The target was the pyocin activator protein PrtN from Xanthomonadaceae.

Target sequence: MSEDSLETKYLRTFGAVLSAAQTARILGYKSTASLAKARARGSLPFQMFLLPKRRGWFADTVDVAAFVDSAKASSGG

Starting antibody Fv, with heavy (HC) and light (LC) chains each numbered sequentially: VH: QVQLQESGPGLVKPSETLSLTCTVSGFSVSSSRGHWVRQAPGKGLEWLGVIYYGGTTAYNTPFTSRLTISVDTSKNQFSLKLSSVTAADTAVYYCARSYALSLDHWGQGTLVTVSS VL: EIVLTQSPDFQSVTPKEKVTITCRASQSVFSILHWYQQKPDQSPKLLIKHTKTLVSGIPSRFSGSGSGTDFTLTINSLEAEDAATYYCQQSSFYPYTFGQGTKLEIK

Here is the predicted structure of the unmutated complex.
């Protein structure tokens, strides 16, 4: 069986949205506070967003997977 | 099947508000984002902004004071309002969705002319 | 804001020739750079996503390469239906930005 794409693996593991904590862990931030600083400065390569009736910021699982794949491809160049 | 369709008036008077709606079908809110892009006659593409399901928006800098993007989840629609229009706002307006950070589906576009 | 500069603005090309269009970003956009084709009176159509991934249904004569700040769209053996305007676009940072476009005409 072919290895599943990162998008498929992330969707299976996390579902459609990631919490700030999950996003920080995936991207290698030391804490959610460090991620929040990057978000506030506009230095994240994807948009984070709020959801109705839920606290905290979220990221789209598919967007984060696409960024991680893009970063790997760039470094392989 | 993913489809997007723009609708709204094709003629708007100067100083008034341009209002457009994008009706979407074939995708879930959790897997897509709604974008607006415009193209003045004979010119290039200009990204206007994006809205997420929860109502979080991001706007291109020149439009932050005039642009509102909103979503109506019950109608599977998102909308654009651009206030205080001038002739410079005459353009074809496209709605589009993004998936994995690319604009993979576009509406057919609707021309909006700003004229007396 | 990230400025994308395409080169050339316009090119008149003989069928079957190789065409190269470049896109230079004012700062790194990693590999999150996409190419769109727009024919007259049509919506833009996504050709290549994430620098080099060819979208399903797009002919294999189209290819993309690059990273960071320098990207290239290549059309090997140009066909008459490839007459269009081509745009690069980055999604690494808001606002999303497009290049100014490259118009290809067939001689």
């Amino acid at each position: 069986m072919s290895e599943d794409s990162l998008e498929t693996k992330y969707l299976r593991t996390f579902g459609a949205v990631l919490s700030a904590a999950q996003t920080a862990r995936i991207l290698g931030y030391k804490s959610t506070a460090s991620l929040a600083k990057a978000r506030a400065r506009g230095s994240l390569p994807f948009q984070m967003f709020l959801l109705p009736k839920r606290r905290g910021w979220f990221a789209d699982t598919v967007d984060v997977a696409a960024f991680v794949d893009s970063a790997k491809a760039s470094s392989g160049g | 099947q993913v489809q997007l369709q723009e609708s709204g008036p094709g003629l708007v008077k100067p100083s008034e508000t341009l209002s457009l709606t994008c009706t979407v079908s074939g995708f879930s809110v959790s897997s897509s984002r709604g974008h607006w892009v415009r193209q003045a006659p004979g010119k290039g593409l200009e990204w206007l902004g994006v809205i997420y399901y929860g109502g979080t928006t991001a706007y291109n800098t020149p439009f932050t004071s005039r642009l509102t993007i909103s979503v109506d989840t019950s109608k599977n629609q998102f909308s654009l309002k651009l206030s205080s229009v001038t002739a410079a706002d005459t353009a074809v307006y496209y709605c589009a969705r993004s998936y994995a950070l690319s604009l993979d589906h576009w509406g057919q576009g609707t021309l909006v002319t700003v004229s007396s | 804001e990230i400025v994308l500069t395409q080169s050339p603005d316009f090119q008149s090309v003989t069928p079957k020739e190789k065409v190269t269009i470049t896109c230079r970003a004012s700062q790194s956009v990693f590999s999150i750079l996409h190419w769109y084709q727009q024919k007259p009176d049509q919506s833009p159509k996504l050709l290549i996503k994430h620098t080099k991934t060819l979208v399903s249904g797009i002919p294999s004569r189209f290819s993309g390469s690059g990273s960071g700040t320098d990207f290239t769209l290549t059309i090997n053996s140009l066909e008459a239906e490839d007459a269009a305007t081509y745009y690069c676009q980055q999604s690494s940072f808001y606002p999303y930005t497009f290049g100014q476009g490259t118009k290809l005409e067939i001689k």

All structures and binding effects here are model predictions, and experiments might show something different.

## Design 1: HC A58Q + L101N

In the starting design, HC Ala58 only grazed target Gln47, while HC Leu101 in CDR-H3 rested against target Phe46, Asp63 and Ala66. With both mutated, predicted affinity was much lower, and the start remained the current lead. No reliable complex emerged. Asparagine is close to leucine in size but polar, so it probably suited this partly hydrophobic patch poorly, although HC A58Q may have contributed.

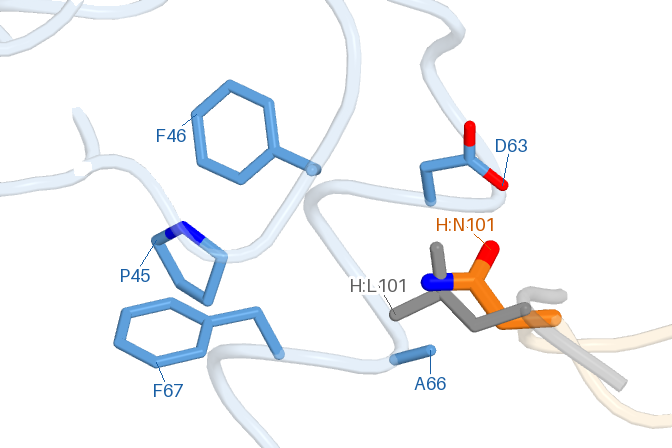
HC L101N near target Phe46, Asp63 and Ala66, with the old side chain gray, the new one orange and target residues blue. Throughout, dashed lines are the polar contacts of just the one model drawn; the text follows the consensus of the predictions, so the two can differ.

## Design 2: HC L101K + LC F93Q

The same HC leucine became lysine, and LC Phe93, which brushed target Ser43, became glutamine. The pair was predicted to weaken binding severely, and the antibody could not be placed with confidence. Target Asp63 might seem to invite a lysine, but burying a charge beside target Phe46 plausibly cost more than a salt bridge could repay.

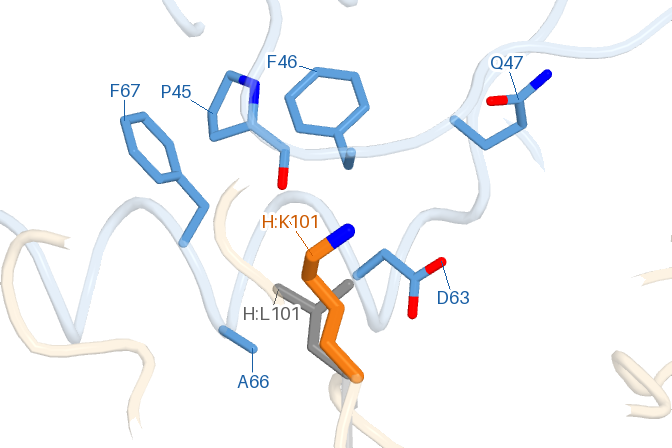
HC L101K laid onto the earlier pose, beside target Phe46 and Asp63.

## Design 3: LC F30L + Y94L

Leucines replaced LC Phe30, which lay against target Phe67, and LC Tyr94, which lay against target Gln47. The exchange was predicted to be neutral and was not kept. Both leucines retained those partners, and LC Leu30 also reached target Ser74, suggesting that neither contact strictly required an aromatic ring.

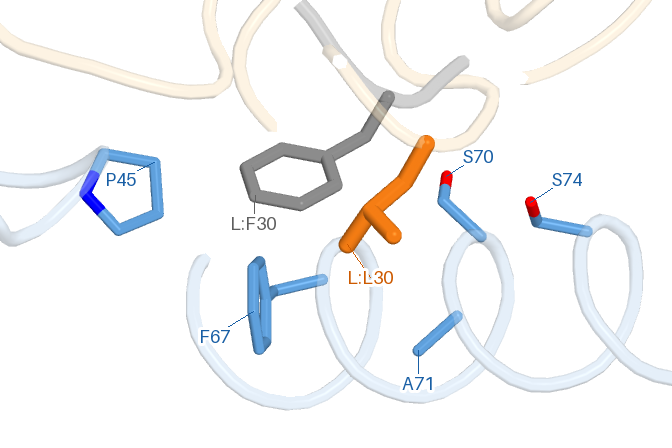
LC F30L with target Phe67, Ser70 and Ser74.

## Design 4: LC F30R + F93L

Here arginine replaced LC Phe30 beside target Phe67, and leucine replaced LC Phe93 near target Ser43. Predicted affinity was lower than that of the current lead. The binding geometry was uncertain, but a charged side chain may have been a poor partner for the target's phenyl ring.

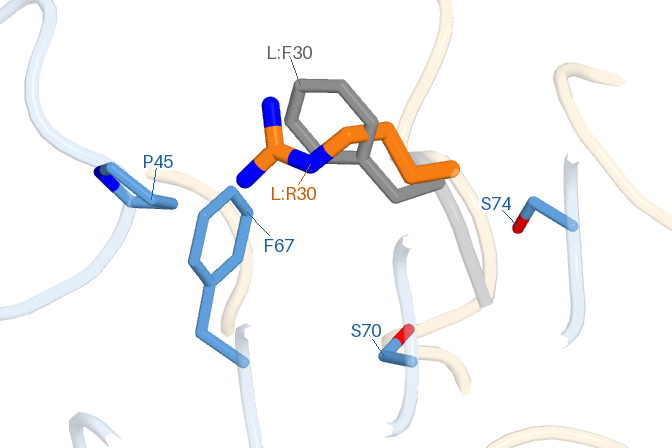
LC F30R superimposed on the earlier pose, near target Phe67 and Ser70.

## Design 5: HC Y53I + T56W

In CDR-H2, HC Tyr53 touched target Leu51 and Pro52, while HC Thr56 contacted target Phe49 and hydrogen-bonded to the backbone of target Leu50. Mutating both was expected to reduce affinity sharply, and no dependable pose remained. Isoleucine lacks tyrosine's reach, and tryptophan is unlikely to reproduce threonine's close hydrogen bond, so either could have been responsible.

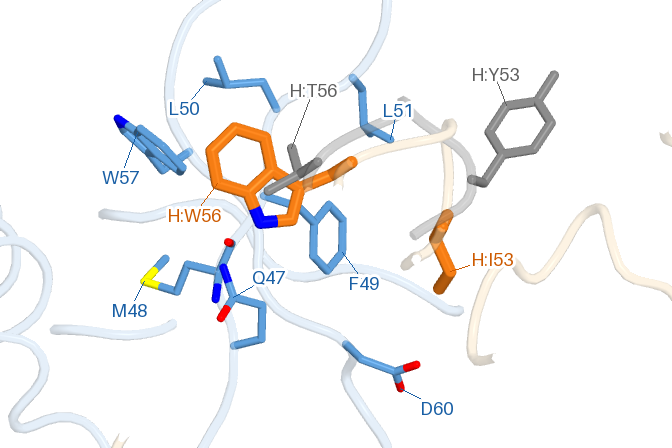
HC Y53I + T56W alongside target Phe49, Leu50 and Leu51.

## Design 6: HC T56A + L101I

Alanine removed the hydroxyl of HC Thr56, partner to the target Leu50 backbone, and isoleucine reshaped HC Leu101 beside target Phe46. These modest-looking mutations were predicted to be strongly deleterious. Without a trustworthy complex, the cause could only be inferred: a lost hydrogen bond, a poor fit for isoleucine's branch near the backbone, or both.

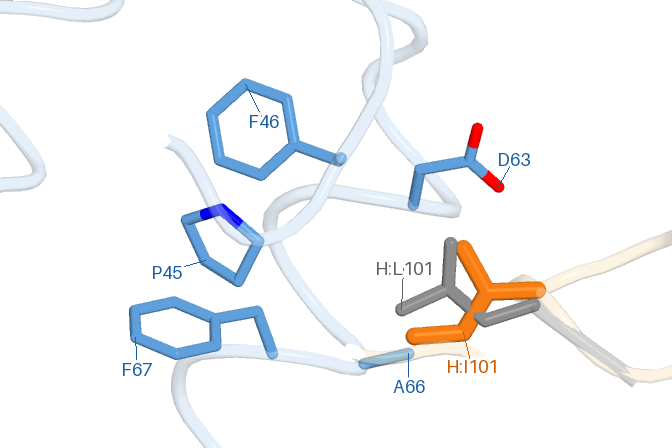
HC L101I placed on the earlier pose, with target Phe46, Asp63 and Ala66.

## Design 7: HC Y99H + A100M

HC Tyr99 hydrogen-bonded to target Glu7 and leaned on both it and target Val62. Its neighbor HC Ala100 skimmed target Glu7, Val62, Asp63 and Ala66. Replacing both left predicted affinity far lower and the pose unresolved. Histidine may have been too short to reach the glutamate, and methionine too long for the available space.

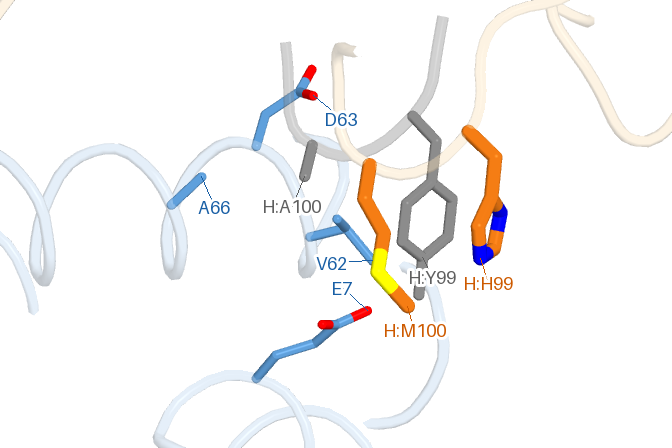
HC Y99H + A100M facing target Glu7, Val62 and Asp63.

## Design 8: LC S31A + I32L

In CDR-L1, LC Ser31 hydrogen-bonded to target Ser70 and Ser74, and LC Ile32 sat against target Phe67 and Ser70. The modelled interface improved with these mutations, and this design became the current lead. Both new residues kept their packing and backbone hydrogen bonds with target Ser70, and LC Leu32 still met target Phe67, although LC Ala31 made no bonds to target Ser74 in this model. The contacts did not explain the gain; the loop may simply have sat more comfortably against the helix.

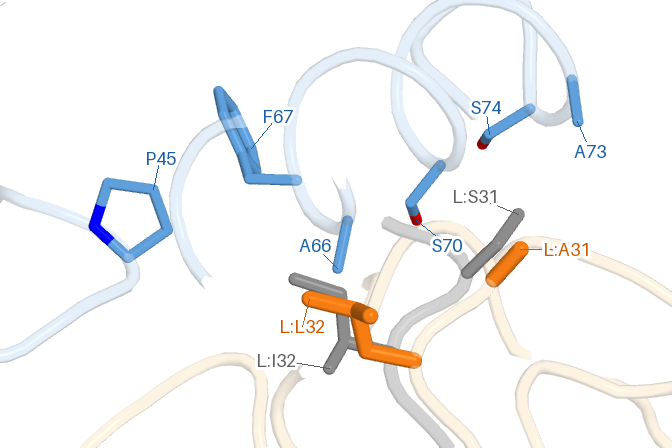
LC S31A + I32L next to target Phe67, Ser70 and Ser74.

## Design 9: HC A100I + LC Y94N

HC Ala100, lightly touching target Val62 and its neighbors, became isoleucine, while LC Tyr94, against target Gln47, became asparagine. A large loss of affinity was predicted, with no convincing bound arrangement. As in design 7, extra bulk at HC position 100 may have crowded the target, though the short asparagine could also have sacrificed packing.

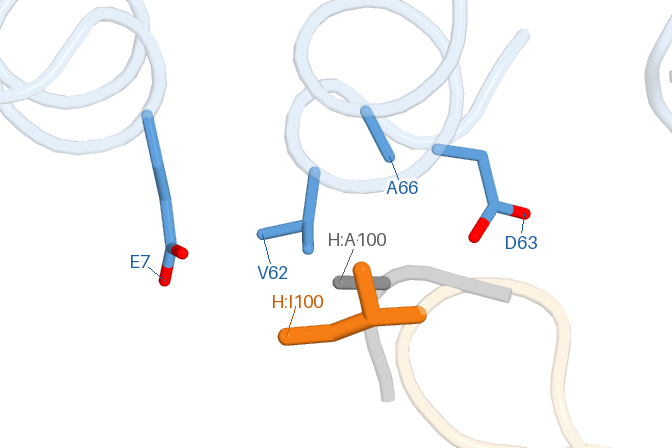
HC A100I among target Glu7, Val62, Asp63 and Ala66.

## Design 10: HC T56L + LC S91R

In the current lead, HC Thr56 touched target Gln47 and Phe49 and bonded to the target Leu50 backbone; LC Ser91 scarcely reached target Pro45. On mutation, the modelled interface deteriorated greatly. HC Leu56 contacted target Phe49 and Trp57 but lacked the hydrogen bond, and LC Arg91 gained nothing. Elsewhere, HC Leu101 picked up target Phe67, while HC Tyr99 lost its packing with target Glu7. The new hydrophobic contacts apparently could not offset these losses.

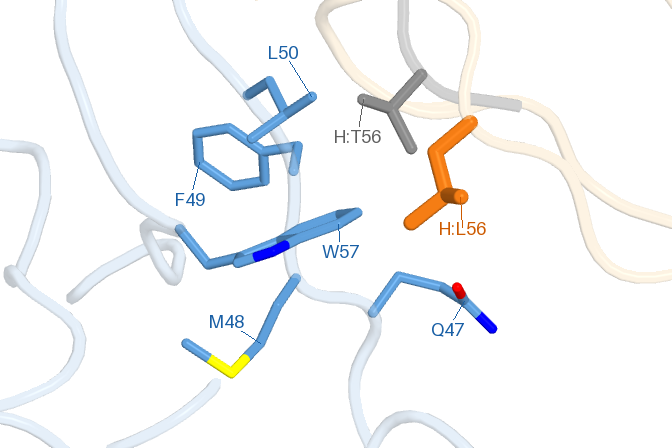
HC T56L with target Phe49, Leu50 and Trp57.

## Design 11: HC R33S + LC F93L

HC Arg33 in CDR-H1 formed salt bridges with target Asp60 and Asp63, whereas LC Phe93 now had no consistent partner. Replacing them was predicted to strengthen binding, and both mutations passed into the current lead. HC Ser33 made no stable contact, LC Leu93 settled against target Ser43, and HC Leu101 gained target Phe67. Salt bridges must repay the cost of stripping water from their charges, and these perhaps did not, but the leucine could equally have supplied the benefit.

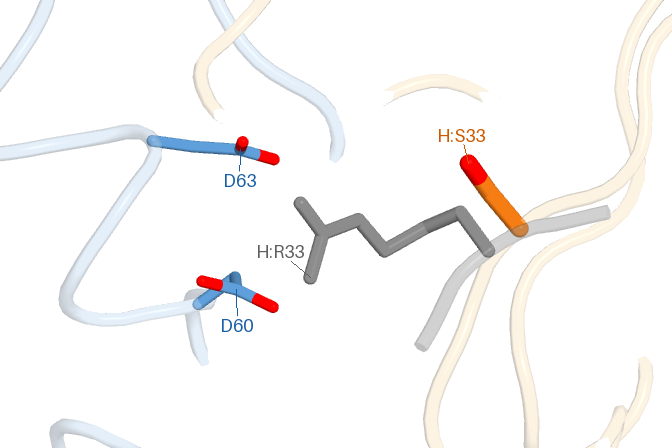
HC R33S opposite target Asp60 and Asp63.

## Design 12: HC S32Y + HC G34V + LC Y94H

Neither HC Ser32 nor HC Gly34 consistently touched the target, while LC Tyr94 rested on target Gln47. The triple mutation was expected to enhance affinity and became the current lead. LC His94 kept the packing and added a hydrogen bond to target Gln47. HC Tyr32 and Val34 still lacked steady target contacts, and HC Leu101 lost target Phe67. The new bond was a plausible cause, but the HC mutations might also have helped by shaping CDR-H1.

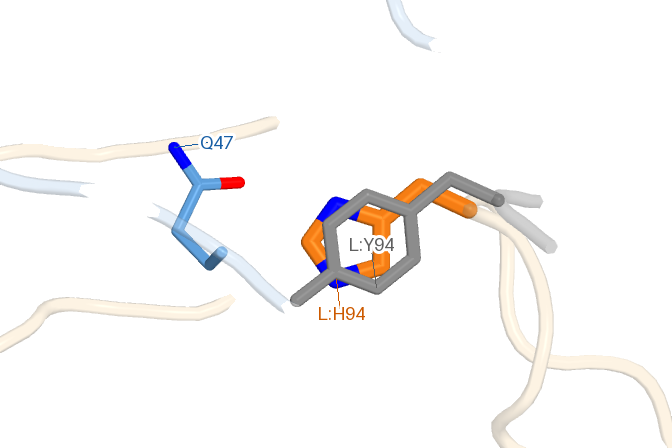
LC Y94H beside target Gln47.

## Design 13: LC F30Y + L93T

By now LC Phe30 covered target Phe67, Ser70, Ala71 and Ser74, and LC Leu93 just brushed target Gly42. Predicted affinity was essentially unchanged by the mutations, so the current lead stood. LC Tyr30 kept the same partners except target Ala71, including a backbone hydrogen bond with target Ser74, while LC Thr93 made no lasting contact. The added hydroxyls seemed to offer little.

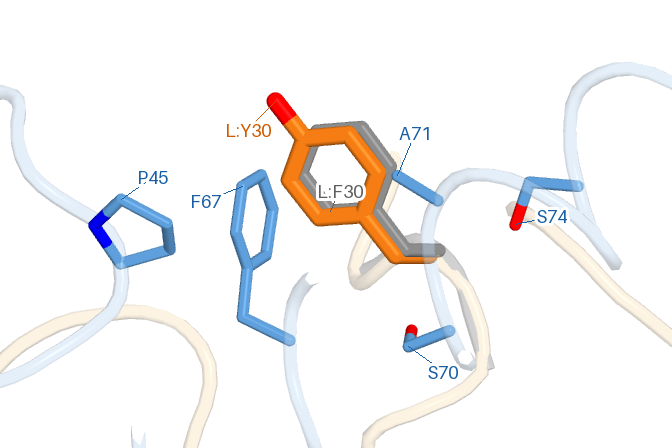
LC F30Y with target Phe67, Ser70, Ala71 and Ser74.

## Design 14: HC Y52E + A100L

HC Tyr52 lay against target Gln47 and Phe49 and hydrogen-bonded to target Asp63, while HC Ala100 now nestled against target Val62. This combination was predicted to be highly deleterious and gave no reliable pose. Glutamate probably gave up ring packing while repelling the aspartate, and leucine again enlarged a seemingly cramped position.

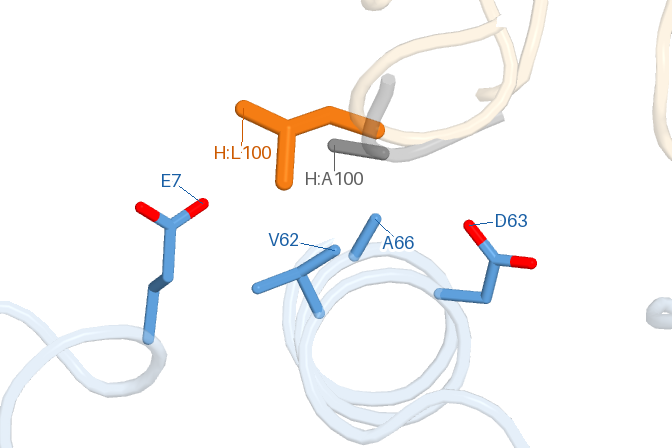
HC A100L overlaid on the earlier pose, near target Val62 and Asp63.

## Design 15: HC Y53N + HC T56N + LC S92N

HC Tyr53 now contacted target Val17, Phe49 and Leu51 and hydrogen-bonded to target Asp60. HC Thr56 still held target Phe49 and Leu50, and LC Ser92 grazed target Leu44 and Pro45. Three asparagines in their place were expected to reduce affinity drastically. The complex was too uncertain to interpret, but asparagine could hardly have covered the hydrophobic surface that the tyrosine had.

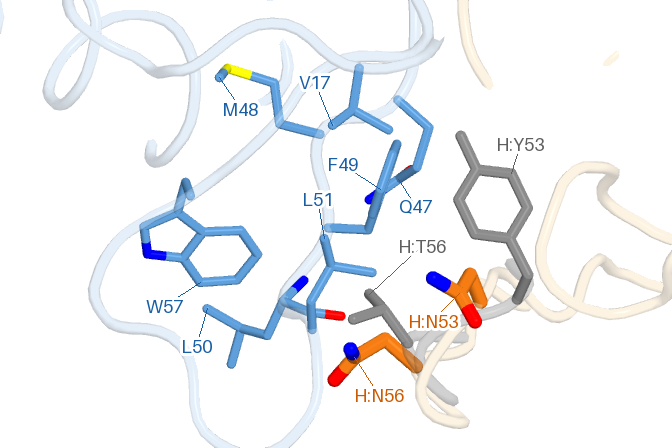
HC Y53N + T56N mapped onto the earlier pose, with target Val17, Phe49, Leu50 and Leu51.

## Design 16: HC L101Y + LC A31S

HC Leu101 sat against target Phe46, Asp63 and Ala66, and LC Ala31 made backbone hydrogen bonds with target Ser70 and Ser74. Mutating them was predicted to weaken binding greatly, leaving no well-defined complex. Since the starting interface had accommodated LC Ser31, the bulky tyrosine was the likelier cause.

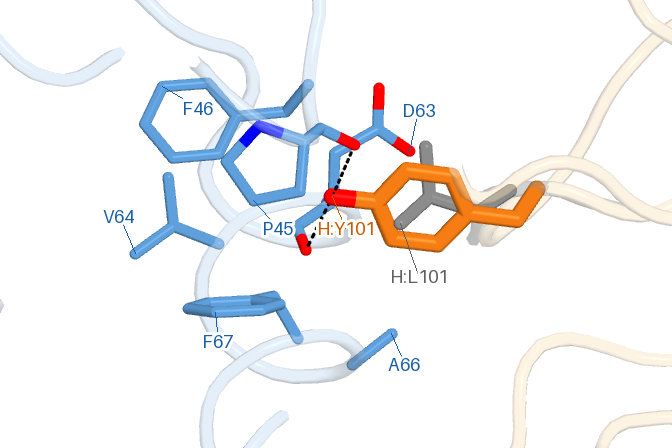
HC L101Y among target Phe46, Asp63, Ala66 and Phe67.

## What the predictions favored

Design 12 was the best overall, with a confidently modelled interface and far higher predicted affinity than the start. It carried HC S32Y + R33S + G34V and LC S31A + I32L + F93L + Y94H.

Final sequence: VH: QVQLQESGPGLVKPSETLSLTCTVSGFSVSSYSVHWVRQAPGKGLEWLGVIYYGGTTAYNTPFTSRLTISVDTSKNQFSLKLSSVTAADTAVYYCARSYALSLDHWGQGTLVTVSS VL: EIVLTQSPDFQSVTPKEKVTITCRASQSVFALLHWYQQKPDQSPKLLIKHTKTLVSGIPSRFSGSGSGTDFTLTINSLEAEDAATYYCQQSSLHPYTFGQGTKLEIK

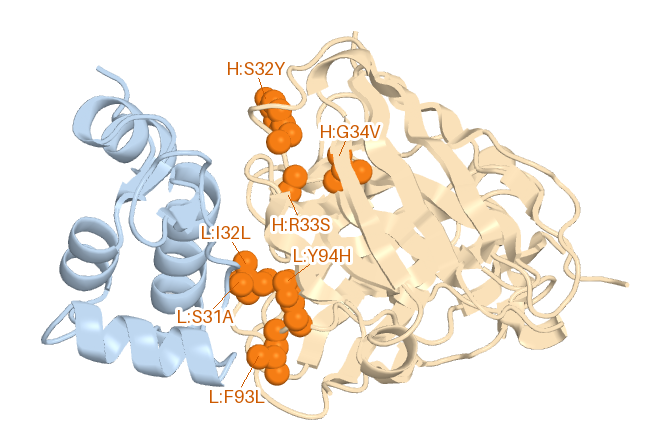
The whole final complex, with the target pale blue, the binder pale orange and side chains that differ from the start as orange spheres.

Because mutations always came in groups, preferences at single positions remained inferences. In CDR-H3, the predictions favored HC Tyr99 reaching target Glu7, a small HC Ala100 against target Val62, and the particular shape of HC Leu101 beside target Phe46 and Ala66. In CDR-H2, they favored HC Tyr52 and Tyr53, which combined packing around target Phe49 with hydrogen bonds to target Asp63 and Asp60, and a compact HC Thr56 bonding to the target Leu50 backbone. Salt bridges from HC position 33 appeared dispensable.

The light chain was more forgiving. The models accepted leucine or an aromatic residue at LC position 30 against target Phe67, preferred LC Ala31 with Leu32 along target Ser70, and favored a design with a hydrogen-bonding LC His94 at target Gln47. They argued against enlarging HC Ala100, replacing HC Leu101, HC Thr56 or the three contacting HC tyrosines, and placing a charge beside target Phe46, Phe49 or Phe67.